Side-chain replacements in a minibinder designed against superoxide dismutase

Target, superoxide dismutase: MYFEPTKFEHLLGTPGFSDQILKNHFTLYQGYVANTNKLVEKIIALSDSKQTATLEFAELKHRLGWEFNGMRLHELYFQNLSKNPVPPDENSALYKKITAQYGSLKEFEEYFRATAAMRGIGWAVSYYDKQSDFIFTCWINEHDVGHLTGCVPILVADVFEHAYLTDYGLKRADYLDSFFKAIGWKAVEQRFAP

Starting binder, 90 residues: MSKEKKISYEELERRRKEIVAKILEYFKNGNDDEELLESYLDELVDLAEDNGFDESEFYYALDEIVDEVSQAGIDALDVYNRIIKIISER

This is the structural model for those sequences.
Amino acid sequence: MYFEPTKFEHLLGTPGFSDQILKNHFTLYQGYVANTNKLVEKIIALSDSKQTATLEFAELKHRLGWEFNGMRLHELYFQNLSKNPVPPDENSALYKKITAQYGSLKEFEEYFRATAAMRGIGWAVSYYDKQSDFIFTCWINEHDVGHLTGCVPILVADVFEHAYLTDYGLKRADYLDSFFKAIGWKAVEQRFAP
Amino acid sequence: MSKEKKISYEELERRRKEIVAKILEYFKNGNDDEELLESYLDELVDLAEDNGFDESEFYYALDEIVDEVSQAGIDALDVYNRIIKIISER
Repeated sequence: MYFEPTKFEHLLGTPGFSDQILKNHFTLYQGYVANTNKLVEKIIALSDSKQTATLEFAELKHRLGWEFNGMRLHELYFQNLSKNPVPPDENSALYKKITAQYGSLKEFEEYFRATAAMRGIGWAVSYYDKQSDFIFTCWINEHDVGHLTGCVPILVADVFEHAYLTDYGLKRADYLDSFFKAIGWKAVEQRFAP
Repeated sequence: MSKEKKISYEELERRRKEIVAKILEYFKNGNDDEELLESYLDELVDLAEDNGFDESEFYYALDEIVDEVSQAGIDALDVYNRIIKIISER
């Protein structure tokens, strides 16, 4: 076993997120961890038996990225939620960067919401690019298309329907209101390490 | 011990898309034949189970169905609840 599931049961009772939607989501996340472990084990076994030039090896290599990202994106998402959120620290490097780049936290939020409202299944992710000293917000299609090479994901929102449908129906905007109220800004600040 | 994988992920995706297309046409046409819907959902679940894939493949297909019916103006929550009821009774 190469990856152990992270426990997120401390998030139960988060305002705006039913316990049932969270428990279902934790179970889905654990599936990505299990699948990633199975893929790594099989890929190593094929390598050990000198089967790296096979279509099977190539297919498993392709799938690994999708499963691994499903695992990691869910971890990042849960880790940037808080059952008892506090306002962002206005003295933090992150808050100063957001204010300098976007004008205000509210304007950053509006930009992030615009990305998170895009059609399809996937994620809205804010990245920090240390080289340019710039925060980018990107749509990630499914788990694997749109990631910014070499950049640090700092804020992650799951916008697959499984993240909100049983609580909010088709009202993704209401889900995003609850998401923003539940952001654990300490986690986002720690990821933003200029 | 879990069942070994019998088909590639590429073949799984191809077959899943075929079944999902049947389910989407079912809802887009306003079909109310519950036995037909149940048979399509059985195909989808059996595809993963019979070939040694995790149940997450079904839930990914469900996200795909829900997204597509929503784009077609169909009540995706009702579709989701109807599908989950059928699967939970399986």

The site comprised a helical face of the target (including L28, N35, L39, E59, R63 and W66), loop residues around G120, I121 and E142, and the stretch from F160 to L170. The starting binder lay across it mainly through helix 3, with its N-terminal segment and helix 1 near target E59 and helix 4 on target L165 and T166. All structures and binding outcomes were computed, and no affinity measurements support them. Each mutant was built from, and compared with, the best design at that point, termed the current lead. Replacements always refer to the binder.

Under S56T/E64M, predicted affinity rose sharply. In helix 3, binder T56 kept the serine's hydrogen bond to target N35 and added packing against target L28 and G31, as suits a side chain with both a hydroxyl and a methyl group. Binder E64 had made no stable contact, and M64 only grazed target I121. Elsewhere, binder D54 gained a hydrogen bond to target N35, while binder S8 and Y60 lost packing on target E59 and F160, respectively. Neither replacement was isolated, and both were carried forward.

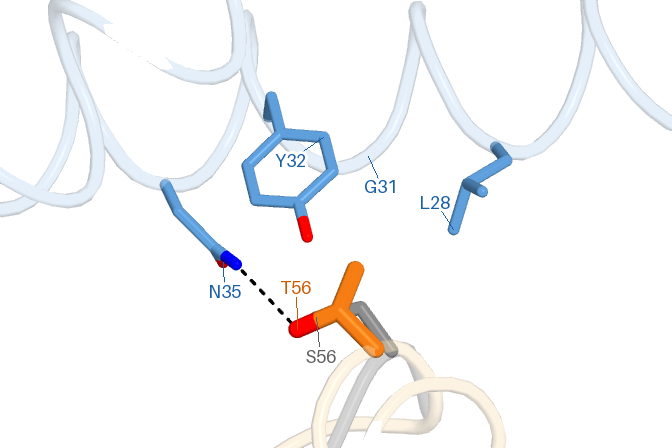
S56T with target L28, G31, Y32 and N35; close-ups show the old side chain in gray, the new one in orange and target residues in blue. Throughout, dashed lines are the polar contacts of just the one model drawn; some don't hold up in repeat predictions, and the text doesn't count them.

Y59L/A76I was predicted to weaken binding greatly. Binder L59 in helix 3 packed on target L28, and binder I76 in helix 4 on target L165 and L170, turning marginal contacts into closer ones. The hydrogen bond from binder D54 to target N35 was lost, but the contacts did not readily explain so large a decline.

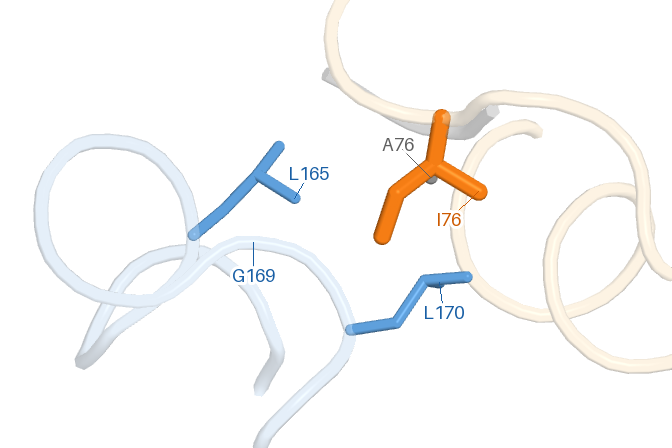
A76I with target L165, G169 and L170.

The computed effect of S8E/E10K was unfavorable. Binder loop residue 8 moved from the edge of target E59 to pack on target L55, while position 10 in helix 1 still only brushed E59, so the new lysine formed no salt bridge. Binder K5 lost its own salt bridge to that glutamate, which may have outweighed new packing by binder F53 and T56.

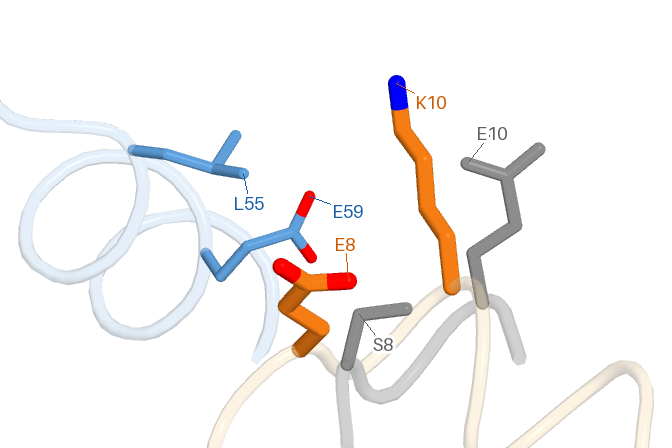
S8E and E10K with target L55 and E59.

With D67Y, the binder was predicted to hold the target more tightly. The helix 3 aspartate had rested on target G120, I121 and E161, placing its negative charge near that of E161. Tyrosine kept the packing, removed the like-charge pairing and hydrogen-bonded to the backbone of target G120. Binder D63 also ceased to crowd target E161 with its charge. Relief of repulsion probably contributed, and this mutant became the current lead.

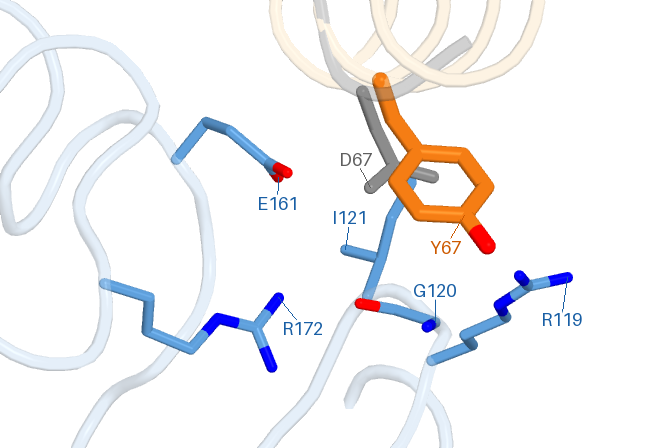
D67Y with target R119, G120, I121, E161 and R172.

Under E57D, predicted affinity hardly moved. The shorter acid in helix 3 made no lasting contact, giving up both a salt bridge with target R63 and an unfavorable approach to target E67. These changes may have offset each other. Binder G52 also lost a backbone hydrogen bond to target K38, and the replacement was not kept.

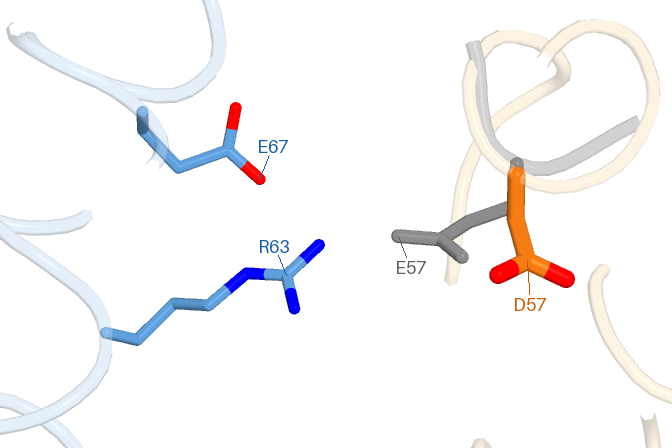
E57D with target R63 and E67.

S70N/L77E was expected to weaken binding. Binder N70 in helix 3 packed on target L170, which the serine had only skimmed. In helix 4, however, L77 had packed on target L165, whereas E77 scarcely reached L165 and G169. Placing a charge against a nonpolar patch was a plausible cost, although the replacements were not separated.

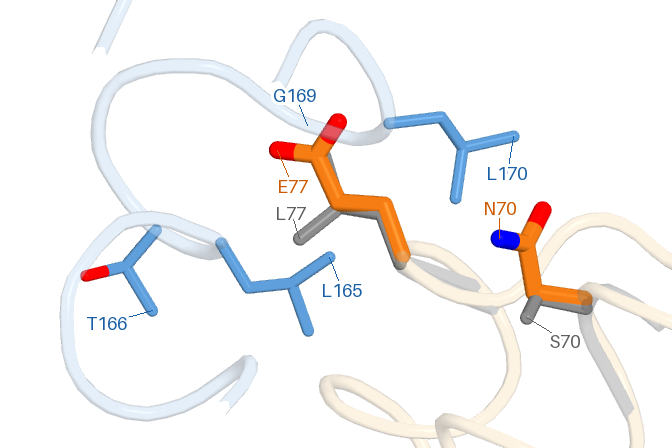
L77E and S70N with target L165, T166, G169 and L170.

The modelled effect of E57P was strongly unfavorable, and the complex could not be placed with confidence. Because aspartate had been tolerated here without the salt bridge to target R63, losing that bridge was an unlikely explanation. Proline lacks a backbone amide hydrogen and restricts the chain, so it more probably disturbed helix 3.

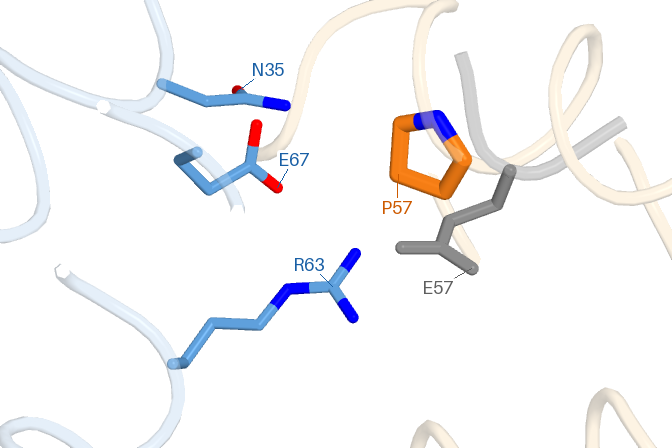
E57P with target N35, R63 and E67.

With T56I, the predicted hold on the target loosened. Isoleucine retained packing on target L28 and G31 and reached target Y32, but had no hydroxyl to bond with target N35. Binder D54 lost its bond to N35 as well. The extra nonpolar contact apparently did not compensate for these polar interactions.

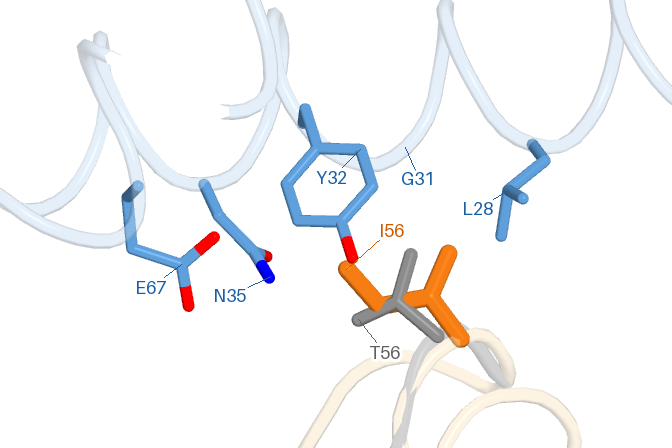
T56I with target L28, G31, Y32, N35 and E67.

Under I7R/Y67Q, computed affinity fell sharply. Binder loop position 7 made no persistent contact as either residue. Binder Q67 preserved the tyrosine's contacts and added a hydrogen bond to target E161, so the local interactions did not explain the decline. Farther away, binder K5 lost its salt bridge, Y9 left target L39, D54 lost its hydrogen bond, and E10 approached the like-charged target E59. This suggested a wider shift that could not be assigned to either replacement.

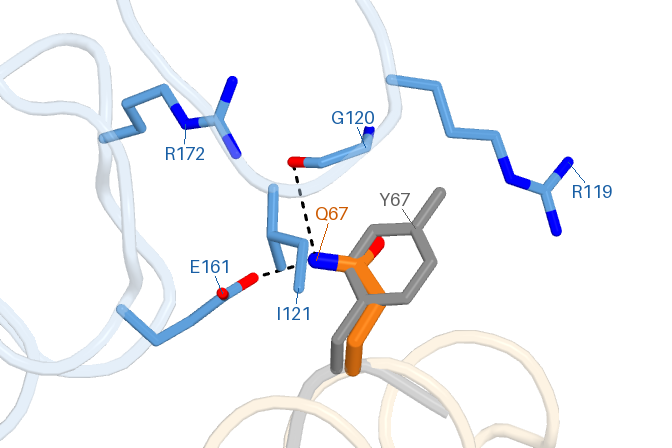
Y67Q with target R119, G120, I121, E161 and R172.

G52M/Y80L was predicted to leave binding about unchanged. Binder M52, in a loop, kept the backbone hydrogen bond to target K38 and added packing on target K38, L39 and L60, while neighboring binder F53 also gained contacts. In helix 4, the smaller L80 largely withdrew from target L165 and T166, and binder Y9 and D54 lost contacts with target L39 and N35, respectively. Gains and losses may have balanced, and the current lead was retained.

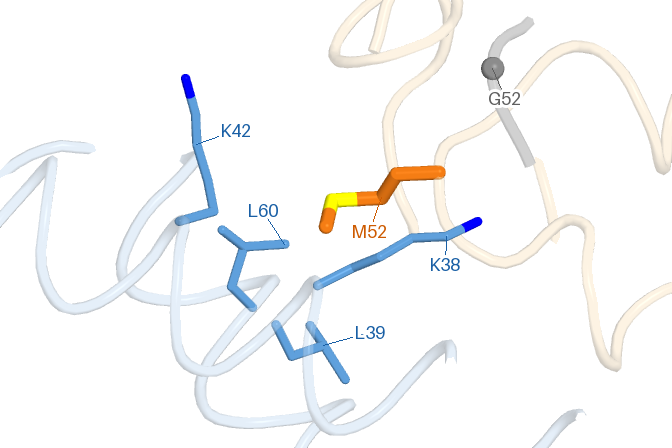
G52M with target K38, L39, K42 and L60, with the old binder laid onto the new pose.

The predicted effect of K5E/Y67A was unfavorable. Charge reversal at binder loop position 5 exchanged the salt bridge with target E59 for bridges with target K38 and K42, and binder E10 moved close to target E59. Binder A67 lost the hydrogen bond to target G120 and made only glancing contact with target I121 and E161. The missing tyrosine was a plausible cause, but its share was not isolated.

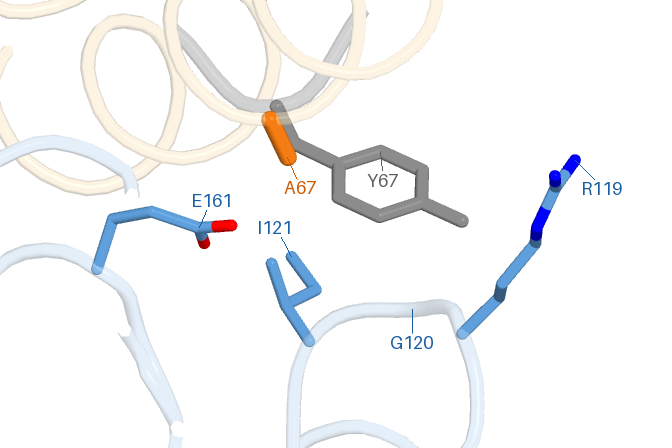
Y67A with target R119, G120, I121 and E161.

With Y9L, the binder was modelled to hold the target far less well. In helix 1, leucine kept the backbone hydrogen bond to target E59 and the packing on E59 and R63, but contacted target L60 instead of L39. Binder K5 and D54 lost their polar interactions, and binder K6 and E10 approached like charges at target K42 and E59, respectively. The larger aromatic ring may therefore have held this end of the binder in position.

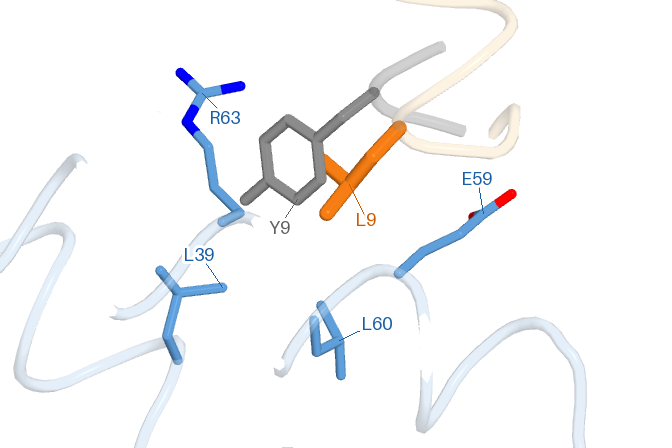
Y9L with target L39, E59, L60 and R63.

Under D63N, predicted affinity increased. The helix 3 aspartate had packed on target F160 and H162 and hydrogen-bonded to H162. Asparagine kept the F160 packing and the bond to the H162 backbone, and traded the other H162 contacts for packing and hydrogen bonds with target E161, including its backbone. An amide can donate hydrogen bonds where a carboxylate cannot, which likely suited this acidic neighbor. This mutant became the current lead.

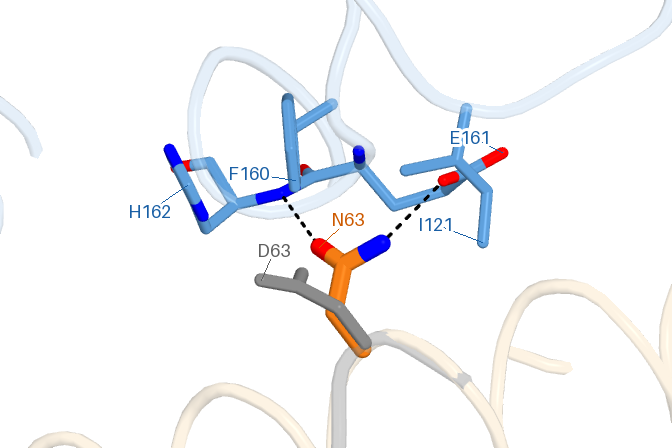
D63N with target I121, F160, E161 and H162.

Y60I/N63D was predicted to weaken binding greatly. In helix 3, binder Y60 had packed on target W66 and E142 and hydrogen-bonded to E142, whereas isoleucine retained only W66. The restored binder D63 gave up the interactions with target E161, and binder D54 and T56 lost contacts with target N35 and L28, respectively. The mutant thus lacked hydrogen bonds to both target glutamates.

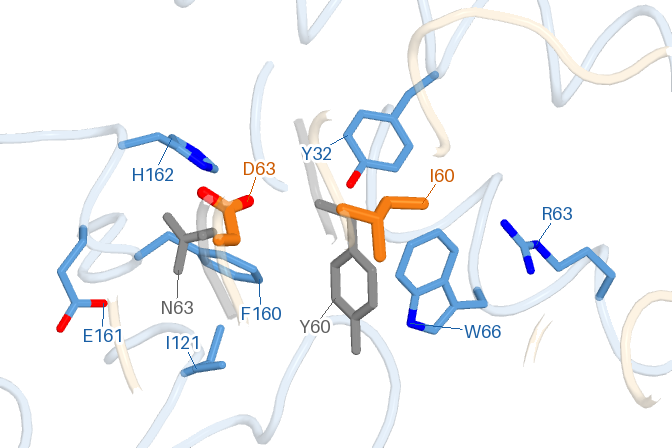
N63D and Y60I with target Y32, R63, W66, I121, F160, E161 and H162.

The computed effect of Y60I alone was unfavorable, though less severe. Isoleucine again packed on target W66 without reaching target E142. This isolated a cost for losing the tyrosine, probably through its reach and hydroxyl, and implied that N63D had added to the preceding decline.

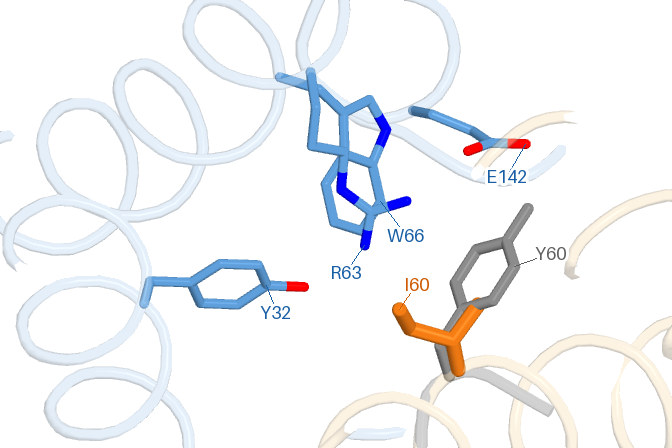
Y60I with target Y32, R63, W66 and E142.

With V66Y, the predicted hold on the target was much poorer, and no reliable binding arrangement emerged. The helix 3 valine had packed against target E161 and L165. Tyrosine may have been too bulky for this space, although no contacts were available to confirm a clash.

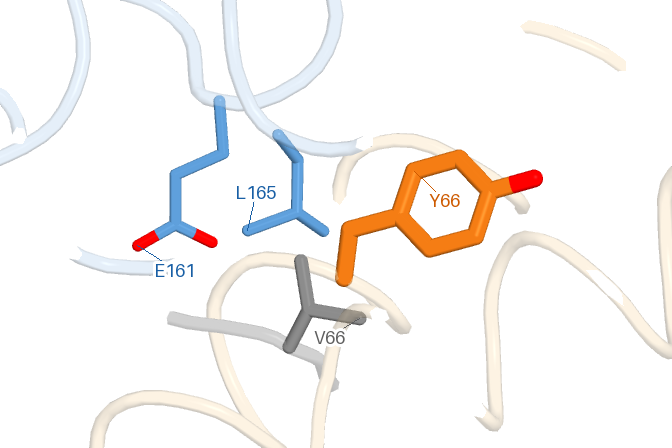
V66Y with target E161 and L165.

Under Y60L/N63D, modelled affinity decreased. Like isoleucine, binder L60 kept target W66 but lost target E142. Binder D63 bonded to target H162, including its backbone, but not to target E161. That backbone bond and new packing of binder M64 on target I121 may explain why the decline was smaller than with Y60I/N63D.

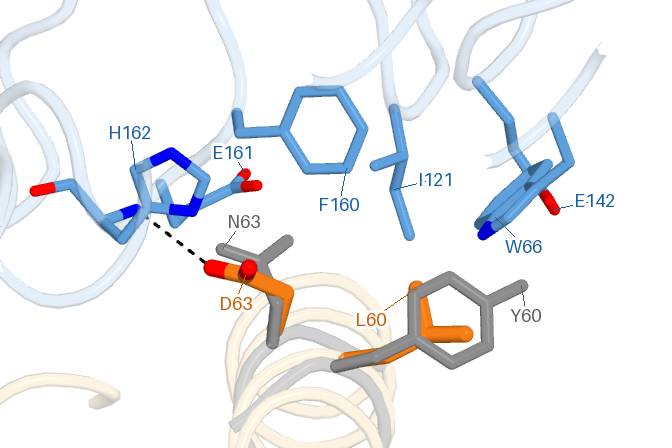
N63D and Y60L with target W66, I121, E142, F160, E161 and H162.

D54P/Y60I was expected to weaken binding. Proline in the binder loop removed the hydrogen bond to target N35, while adjacent binder F53 gained packing on target N35 and L39. Binder I60 packed on both target W66 and E142 but could not hydrogen-bond, which again pointed to the tyrosine hydroxyl. The decline resembled that of Y60I alone, so no separate cost of D54P was evident.

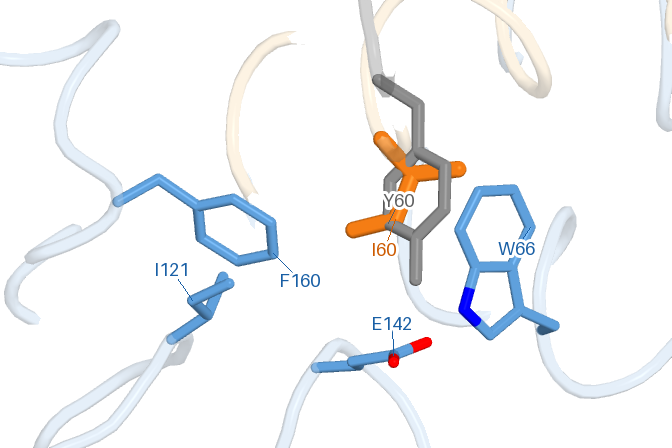
Y60I with target W66, I121, E142 and F160.

The best design overall was S56T/D63N/E64M/D67Y. It was predicted to bind far better than the starting binder, through a confidently modelled interface that also included a salt bridge from binder E4 to target K42 and a hydrogen bond from binder Q71 to target R119.

Final binder: MSKEKKISYEELERRRKEIVAKILEYFKNGNDDEELLESYLDELVDLAEDNGFDETEFYYALNMIVYEVSQAGIDALDVYNRIIKIISER

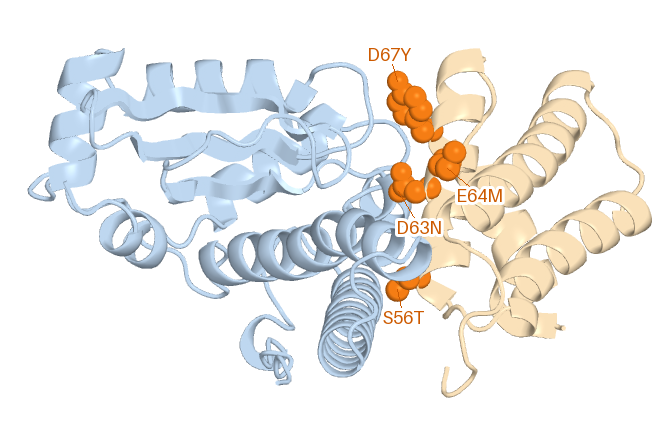
The whole final complex, with the target in pale blue, the binder in pale orange and side chains that differ from the start as orange spheres.

For this target, the predictions favored an interface carried by binder helix 3, using neutral side chains that both packed and hydrogen-bonded: threonine at 56 for target L28 and N35, tyrosine at 60 for target W66 and E142, asparagine at 63 for target E161 and H162, and tyrosine at 67 for target G120 and I121. They also favored a compact valine at binder position 66 and tyrosine at 9, against target L39, E59 and R63. Support for binder K5, M64 and L77 came only from combined replacements, and the salt bridge at binder position 57 appeared dispensable. The predictions disfavored acidic side chains near target E161, purely aliphatic ones at binder positions 9, 56 and 60, a large ring at 66 and proline at 57.